Scientist: The target is a phage tail fiber protein from Nocardiopsaceae, and the sequence may be just one domain of it.
Target sequence: MALAADFRNRLLDGGGVGEAVTASLHTSTAEPTAGSDEVTGGSYARQAITWAAASSGSVSVAQEIAFNVPAGTTVRWVGLWDASSTWLGALKTSTDEVFESAGVARVDPATINLTNQP
Starting antibody, heavy-chain and light-chain variable domains: VH: EVQLVQSGAEVKKPGESLKISCKGSGYTFTKGAIGWVRQMPGKGLEWMGVIKVKKSKTRYSPSFQGQVTISADKSISTAYLQWSSLKASDTAMYYCARDMNDLDVVIVPMEYDVWGKGTTVTVSS VL: QSVLTQPPSASGTPGQRVTISCSGSSSNIERTLVYWYQQLPGTAPKLFIYRNNRRPSGVPDRFSGSKSGTSASLAISGLRSEDEADYYCAAIDSSLKAGVFGTGTKVTVL

The two are predicted to dock like this:
């Protein structure tokens, strides 16, 4: 996980829940900055986030986040943005997810769960 | 063809009201946002504000908050910019522009892929 | 003062590379997305660069965008007479919670 340390701690303490309101997907091998190597094309679009309440030093999304991704995409990061489209940092996917065909990238409450849809 | 068609040029006196329009066609109007941009004669572009059409959510530049009203009528795919009392300093070209970002949580759409041709507003005594 | 500052003018001869800077801050260029608009004389602006460095369909690949820190840049390689126009950077400013345009740069082809 590659969030800025201060934001990660706010998120884990529940103070940052709701600050991040949208998510994006990124293809760069290095940690992205604001807008670097975001997925484009097809029906890809940023998605809204709903966070679960923080407890016991952990936090996760309350609902799965699903992204349509075009063919030829490799997803490596989930970017986080506030309501003013300010970059908050990125989460590394557990594995690089390759979409040779267009498909659906899924971010679930505990891990990133990516599926490739025909 | 995606188009934004703006109402015609206006010549007004200080103190008069005005409502100018921006009609979208060739796309689903409610899935987008309409931004308004001022350009005073010989000057640069100034972002005035935006309406996210689906839920009629507006955001204004601090410089224009309380000076204009942005609205939309979904039934006729039209956005509006209006003044209750014009000033000579309102003399400018006014553009509308479309952003197709449809997420409710994004409050400032800024990716304008289609622009109207502009409405010239002249306010003089 | 203007939130996004550009040089008022830039010039070159046909075939040259011209760059236009856009100076901002951490509340805009650094942490949000940068856009560039071309405005030909007497016409509406047209989106030329979006999301820092992407080109819409129909924009020549001799136009490129980049950013580093609180500054962004538009480069025009192989300058042509039809590139003579005003160019504006744009971004969201998170402190103002508003869109902002740069001060504009007039490009002249000599």
């Amino acid at each position: 996980m590659a969030l800025a340390a201060d934001f990660r701690n706010r998120l884990l303490d529940g103070g940052g829940v709701g600050e991040a309101v949208t998510a994006s997907l990124h293809t760069s091998t290095a940690e992205p900055t604001a807008g670097s190597d975001e997925v484009t094309g097809g029906s890809y679009a940023r998605q809204a986030i709903t966070w679960a309440a923080a407890s016991s030093g952990s936090v996760s999304v309350a609902q799965e986040i699903a992204f349509n991704v075009p063919a030829g995409t490799t997803v490596r990061w989930v970017g986080l943005w506030d309501a003013s489209s300010t970059w908050l940092g990125a989460l590394k996917t557990s594995t690089d997810e390759v979409f040779e065909s267009a498909g659906v990238a899924r971010v679930d409450p505990a891990t990133i769960n990516l599926t490739n849809q025909p | 063809e995606v188009q934004l068609v703006q109402s015609g040029a206006e010549v007004k006196k200080p103190g008069e009201s005005l409502k100018i329009s921006c009609k979208g066609s060739g796309y689903t109007f409610t899935k987008g946002a309409i931004g308004w941009v001022r350009q005073m004669p010989g000057k640069g572009l100034e972002w005035m504000g935006v309406i996210k059409v689906k839920k009629s959510k507006t955001r204004y530049s601090p410089s224009f908050q309380g000076q204009v009203t942005i609205s939309a009528d979904k039934s006729i795919s039209t956005a509006y910019l209006q003044w209750s009392s014009l000033k000579a300093s309102d003399t400018a070209m006014y553009y509308c522009a479309r952003d197709m970002n449809d997420l409710d949580v994004v409050i400032v759409p800024m990716e304008y892929d289609v622009w109207g041709k502009g409405t010239t507003v002249t306010v003089s005594s | 003062q203007s939130v996004l500052t550009q040089p008022p003018s830039a010039s070159g001869t046909p075939g040259q590379r011209v760059t236009i800077s856009c100076s901002g801050s951490s509340s805009n260029i650094e942490r949000t997305l940068v856009y560039w608009y071309q405005q030909l004389p007497g016409t509406a602006p047209k989106l030329f660069i979006y999301r820092n460095n992407r080109r819409p369909s129909g924009v020549p690949d001799r136009f490129s965008g980049s950013k580093s820190g609180t500054s962004a840049s538009l480069a025009i390689s192989g300058l042509r007479s039809e590139d003579e126009a005003d160019y504006y950077c744009a971004a969201i400013d998170s402190s103002l919670k508003a869109g902002v345009f740069g001060t504009g740069t007039k490009v002249t082809v000599l």
Every structure and every binding effect we discuss is a computer's prediction, not a laboratory measurement.

Scientist: The first candidate carries light-chain p.Ile92Arg. What does the old residue touch, and is the mutation likely to make the binder stickier toward the target?

Colleague: Ile92 sits in the third light-chain loop, counting residues in sequence along each chain. The starting antibody has no trustworthy predicted pose, so I can't say what it touches. As for the mutation: no, the candidate is likely less sticky, and the start remains the incumbent. Arg92 has no reliable placement either, so the contacts can't explain the drop.

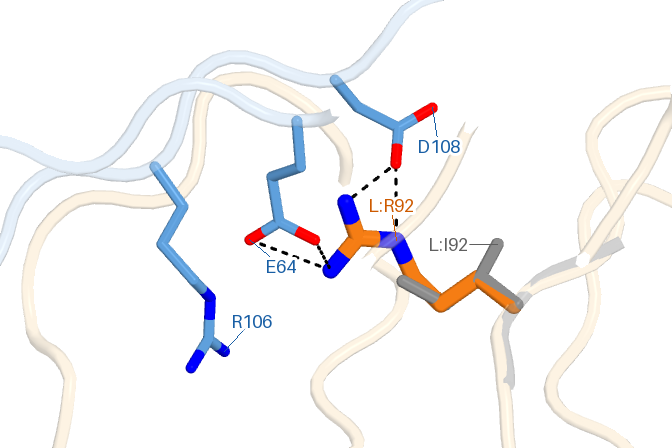
Close-up of light-chain p.Ile92Arg, the old binder laid onto the new pose, with the old side chain gray, the new one orange and the target's Glu64, Arg106 and Asp108 blue. Dashes in these pictures mark polar contacts in a single prediction; only those that persist from model to model count as bonds in the text.

Scientist: Next is heavy-chain p.Leu103Phe, in the long third heavy-chain loop. Compare it with the incumbent: which is predicted to bind more tightly?

Colleague: Leu103's contacts are as uncertain as Ile92's. The incumbent is the predicted tighter binder, so leucine stays. Phenylalanine is also greasy, but larger and aromatic. With no dependable pose for either version, the cause stays open.

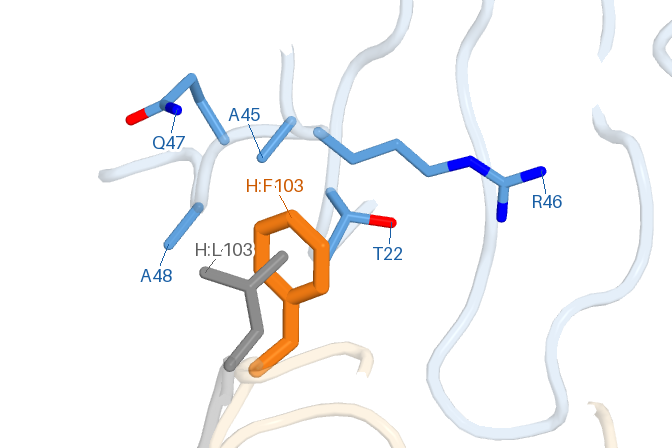
Close-up of heavy-chain p.Leu103Phe, with the target's Thr22, Ala45, Arg46, Gln47 and Ala48.

Scientist: Three mutations arrive together now: heavy-chain p.Leu103Gln, light-chain p.Glu30Tyr in the first loop, and light-chain p.Arg54Ser in the second. What are they likely to do to binding?

Colleague: None of the three old residues has a contact we can rely on. Together, the mutations likely diminish binding, and the incumbent is unchanged. The new residues aren't placed with confidence either, and nothing here separates one mutation's effect from the others'.

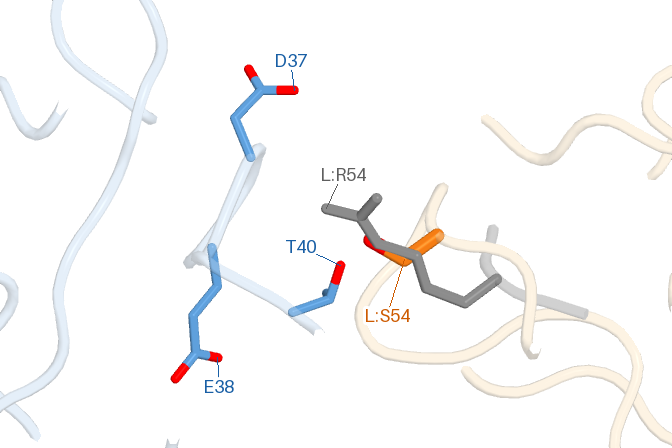
Close-up of light-chain p.Arg54Ser, with the target's Asp37, Glu38 and Thr40.

Scientist: Would light-chain p.Asn52Leu be a gain or a loss for binding to the target?

Colleague: Asn52 is in the second light-chain loop, again without a settled partner. The prediction is a loss, and asparagine stays. Leucine gives up a polar side chain for a greasy one, which may suit this spot poorly, but no modelled contact confirms that.

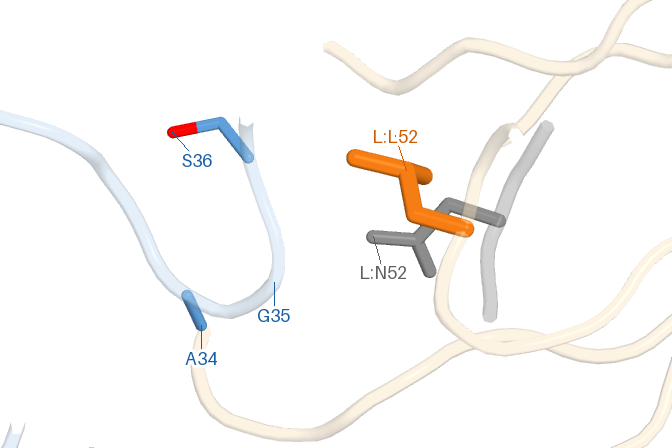
Close-up of light-chain p.Asn52Leu, with the target's Ala34, Gly35 and Ser36.

Scientist: Light-chain p.Leu33Phe changes the first light-chain loop. Does it likely make the binder stickier?

Colleague: Leu33 has no dependable contact in the incumbent. No, the candidate is likely less sticky, so Leu33 is kept. Phe33 brings no convincing pose, and the contacts offer no reason.

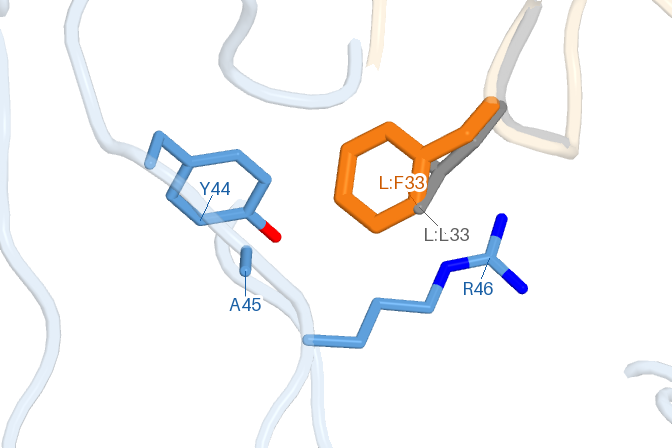
Close-up of light-chain p.Leu33Phe, the old binder laid onto the new pose, with the target's Tyr44, Ala45 and Arg46.

Scientist: The same position again, this time as light-chain p.Leu33Glu. Which is predicted to bind more tightly, this candidate or the incumbent?

Colleague: The old leucine is as poorly placed as before. The p.Leu33Glu candidate is the predicted tighter binder, by a large margin, and becomes the incumbent. Now there are contacts to read: Glu33 forms a salt bridge with the target's Arg46 and rests against its Trp81, although the target's Glu38, also negative, is close by. The likely reason is charge, since an acid can pair with Arg46 and neither leucine nor phenylalanine can.

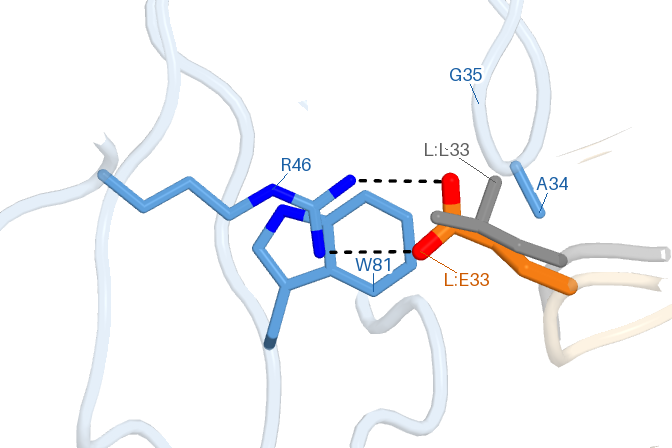
Close-up of light-chain p.Leu33Glu, with the target's Ala34, Gly35, Arg46 and Trp81.

Scientist: With Glu33 in place, heavy-chain p.Pro109Ala comes next. What is it likely to do to binding?

Colleague: Pro109 lies late in the third heavy-chain loop and makes no lasting contact with the target. The mutation likely enhances binding, and the candidate takes over as incumbent. Ala109 itself only grazes the target's Ser85. More changes nearby: heavy-chain Val108 gains a backbone-to-backbone hydrogen bond with Ala83 and a contact with Ser84, and heavy-chain Arg59 gains a hydrogen bond to Ser84. In exchange, heavy-chain Ile107 loses its contact with Ala83, and light-chain Arg31 loses a hydrogen bond to Trp87's backbone. Perhaps removing a rigid proline lets the loop settle better.

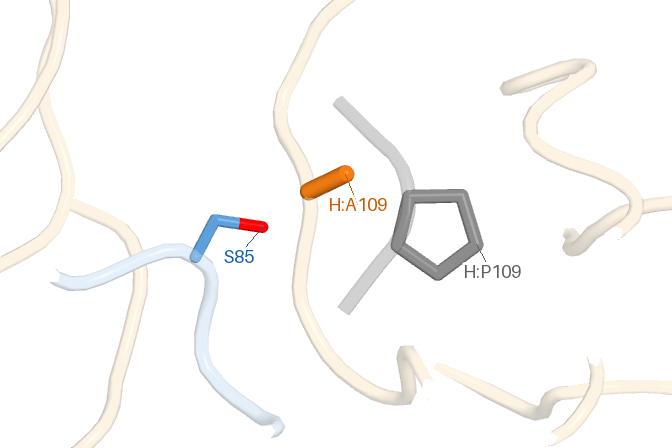
Close-up of heavy-chain p.Pro109Ala, with the target's Ser85.

Scientist: Light-chain Ser94, in the third loop, rests against the target's Thr86. Would p.Ser94Met be a gain or a loss?

Colleague: A loss, by prediction, so serine stays. Met94 still reaches Thr86, and light-chain Arg31 even regains its hydrogen bond to Trp87's backbone. The listed contacts therefore don't account for the result. A long greasy side chain may simply fit less well beside a polar threonine.

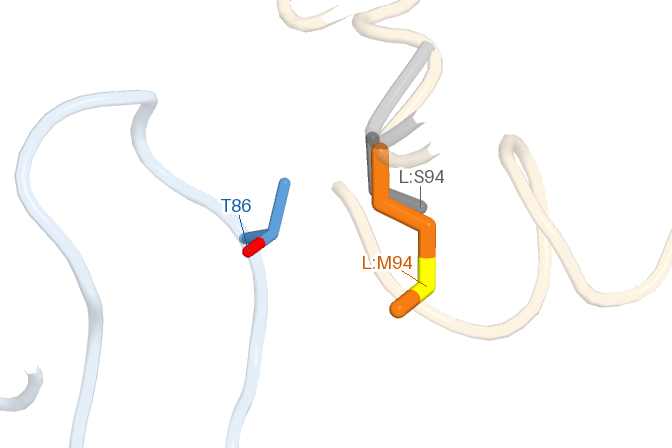
Close-up of light-chain p.Ser94Met, with the target's Thr86.

Scientist: And p.Ser94Asn at that same light-chain position, starting from the same contact with Thr86? Is it likely to be stickier?

Colleague: Likely unchanged, so the incumbent keeps its serine. Asn94 stays against Thr86 and adds a hydrogen bond to it, yet the predicted binding doesn't move. Another small polar residue seems tolerated here, and the extra bond appears to add little.

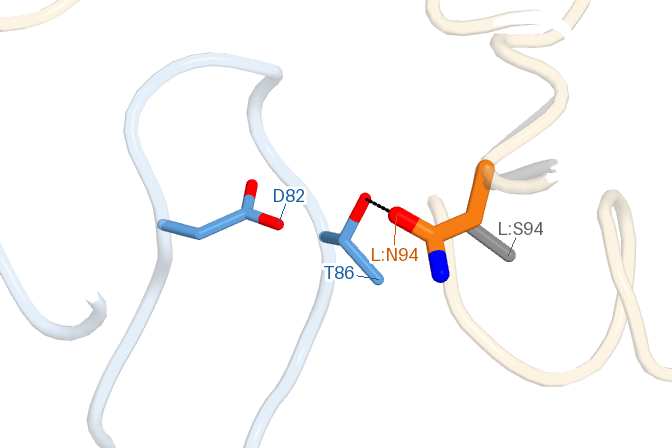
Close-up of light-chain p.Ser94Asn, with the target's Asp82 and Thr86.

Scientist: Another set of three: heavy-chain p.Val105Met, light-chain p.Thr32Ser and light-chain p.Ile92Thr. In the incumbent, Val105 lies against the target's Val21, Thr32 against Thr86, and Ile92 against Ser84. Which version is predicted to bind more tightly?

Colleague: The triple candidate, and it becomes the incumbent. Met105 keeps Val21 and adds Ala48. Thr92 stays against Ser84 and gains hydrogen bonds to the backbone of Ser84 and Ser85. Ser32 makes only slight contact with Ala34, Ser85 and Thr86, and light-chain Arg54 lets go of Thr40. Methionine's longer greasy side chain and threonine's polar one both look suited to their neighbours, but the gain belongs to the set; no single mutation can claim it.

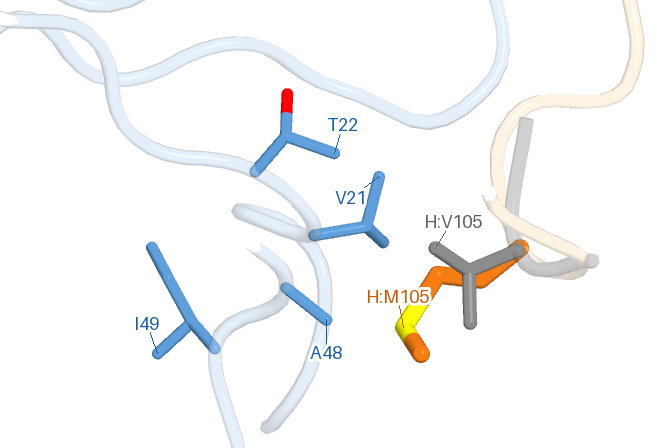
Close-up of heavy-chain p.Val105Met, with the target's Val21, Thr22, Ala48 and Ile49.

Scientist: Now heavy-chain p.Val108Pro, light-chain p.Arg31Ser and light-chain p.Thr92Ile together. Val108 bonds backbone to backbone with the target's Ala83, makes a backbone hydrogen bond to Ser85 and touches Ser84. Arg31 bonds backbone to backbone with Trp87, and Thr92 has the bonds you just described. What is the likely effect?

Colleague: Likely a large drop in binding, so all three old residues stay. The confident pose disappears, leaving no new contacts to read. Proline is a poor stand-in where the backbone does the bonding, which may contribute, but the blame can't be divided among the three.

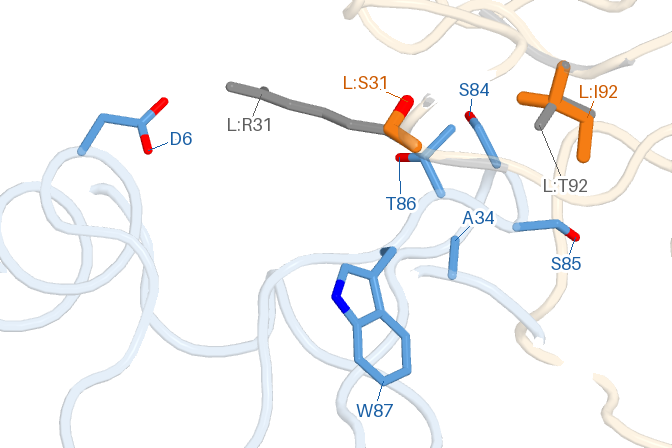
Close-up of light-chain p.Arg31Ser and p.Thr92Ile, the variant laid onto the earlier design's pose, with the target's Asp6, Ala34, Ser84, Ser85, Thr86 and Trp87.

Scientist: Heavy-chain Val106 makes only light contact with the target's Val21, Thr22, Ala83 and Ser85. Would p.Val106Gly be a gain or a loss?

Colleague: A loss, and a large one by prediction. Valine stays. Gly106 comes without a confident pose. Glycine has no side chain to fill the space and makes a loop more flexible, so this modest-looking residue may help hold the loop in shape.

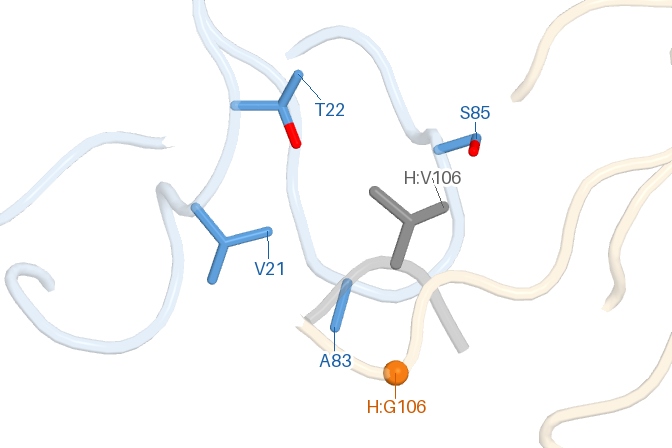
Close-up of heavy-chain p.Val106Gly, with the target's Val21, Thr22, Ala83 and Ser85.

Scientist: Its neighbour, heavy-chain Ile107, bonds backbone to backbone with the target's Ala83. Is p.Ile107Ser likely to make the binder stickier?

Colleague: No, likely far less sticky, and isoleucine is kept. Again the reliable pose is gone. Serine has a backbone too, so the lost bond alone doesn't explain the result. Swapping a greasy side chain for a small polar one may unsettle the loop.

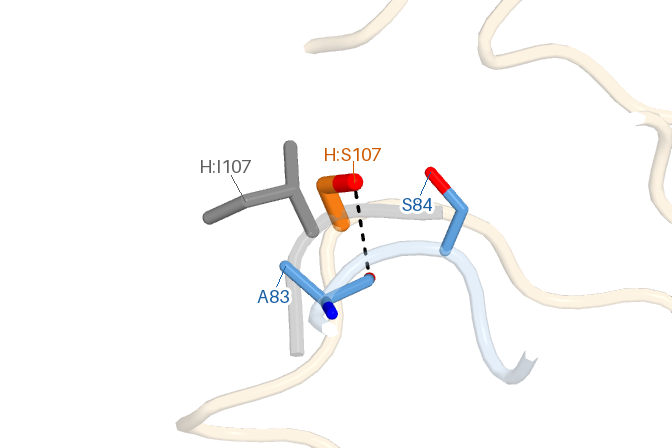
Close-up of heavy-chain p.Ile107Ser, with the target's Ala83 and Ser84.

Scientist: Three more at once: heavy-chain p.Ala109Leu, light-chain p.Asn52Asp and light-chain p.Arg54Tyr. The old residues all touch the target lightly: Ala109 at Ser85, Asn52 at Ala34 and Gly35, Arg54 at Glu38 and Thr40. Which is predicted to bind more tightly?

Colleague: The incumbent does, so none of the three is adopted. Leu109 still only brushes Ser85, Asp52 keeps Ala34 but not Gly35, and Tyr54 keeps Thr40 but not Glu38. Elsewhere, heavy-chain Met105 loses Ala48 and light-chain Glu33 loses Gly35. Giving up arginine's positive charge near Glu38 may hurt, though the set doesn't isolate it.

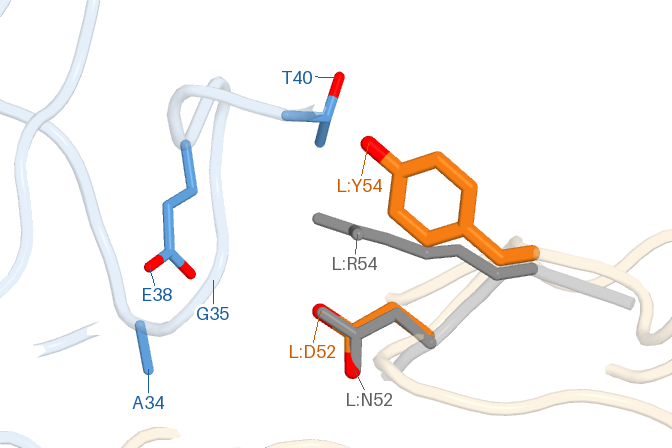
Close-up of light-chain p.Asn52Asp and p.Arg54Tyr, with the target's Ala34, Gly35, Glu38 and Thr40.

Scientist: Light-chain Arg51, in the second loop, sits close to the target's Arg46, positive beside positive. What is p.Arg51Tyr likely to do?

Colleague: Likely diminish binding, so arginine stays. Tyr51 finds no lasting contact, and light-chain Glu33 loses its touch on Gly35. Relieving the like charges might have been expected to help, and the contacts don't really explain why it doesn't.

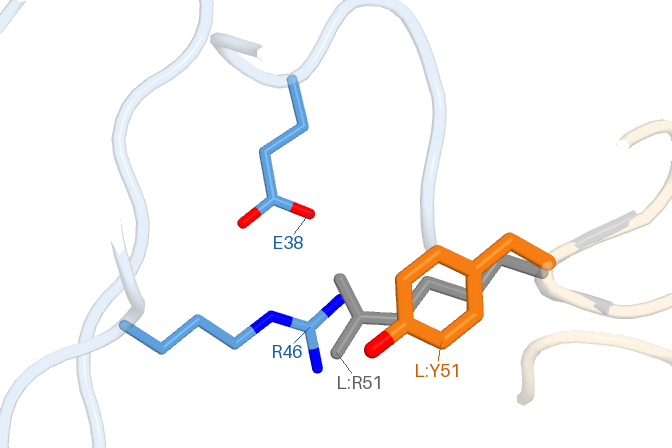
Close-up of light-chain p.Arg51Tyr, with the target's Glu38 and Arg46.

Scientist: Then heavy-chain p.Leu103Val with light-chain p.Ser32Asn and p.Thr92Gln. Leu103 now has clear neighbours in the target's Thr22, Arg46 and Gln47. Ser32 lightly touches Ala34, Ser85 and Thr86, and Thr92 still bonds to the backbone of Ser84 and Ser85. A gain or a loss?

Colleague: A loss, again a large one by prediction, and the incumbent stands. No confident pose remains to show new contacts. Valine is shorter than leucine and may not fill the same space, but the other two mutations could matter as much.

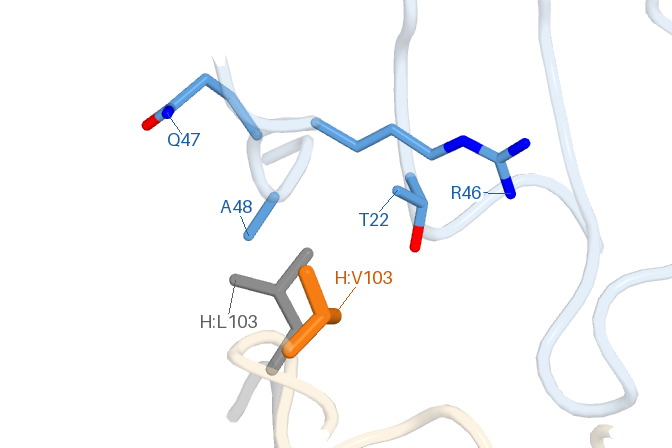
Close-up of heavy-chain p.Leu103Val, with the target's Thr22, Arg46, Gln47 and Ala48.

Scientist: So which design finishes as the best?

Colleague: The one carrying light-chain p.Leu33Glu, p.Thr32Ser and p.Ile92Thr with heavy-chain p.Pro109Ala and p.Val105Met. It is predicted to bind far better than the start, through an interface modelled with moderate confidence. Whether it really binds is unknown.
Final design: VH: EVQLVQSGAEVKKPGESLKISCKGSGYTFTKGAIGWVRQMPGKGLEWMGVIKVKKSKTRYSPSFQGQVTISADKSISTAYLQWSSLKASDTAMYYCARDMNDLDMVIVAMEYDVWGKGTTVTVSS VL: QSVLTQPPSASGTPGQRVTISCSGSSSNIERSEVYWYQQLPGTAPKLFIYRNNRRPSGVPDRFSGSKSGTSASLAISGLRSEDEADYYCAATDSSLKAGVFGTGTKVTVL

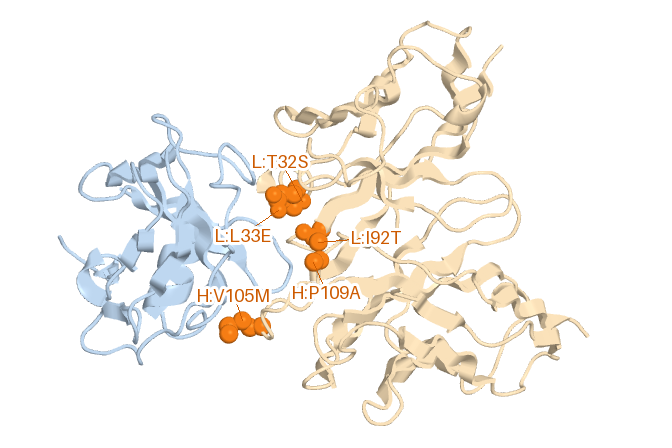
The whole final complex, target pale blue and binder pale orange, with the side chains that differ from the start as orange spheres.

Scientist: What does this target want from a binder?

Colleague: The predictions favor an acid at light-chain 33, where glutamate pairs with the target's Arg46; leucine and phenylalanine both do worse there. They also favor a mostly greasy third heavy-chain loop. Leucine at 103 outranks phenylalanine, and candidates with glutamine or valine there also fall, though in company. Methionine at 105 arrives in a winning set, so its own share is unproven. Valine at 106 and isoleucine at 107 look essential, since glycine and serine cost a great deal. Valine at 108 works through its backbone, so proline looks risky there, while at 109 alanine beats proline.

Scientist: And the rest of the light chain?

Colleague: Small polar residues look best facing the target's Ser84 to Thr86 stretch: threonine at 92, with some doubt because it came in a set, and serine or asparagine at 94, but not methionine. In the second loop, the predictions favor keeping Arg51 and, less certainly, Asn52 and Arg54. What to avoid, then, is anything that removes the acid at light-chain 33 or loosens the heavy-chain loop from 106 to 108.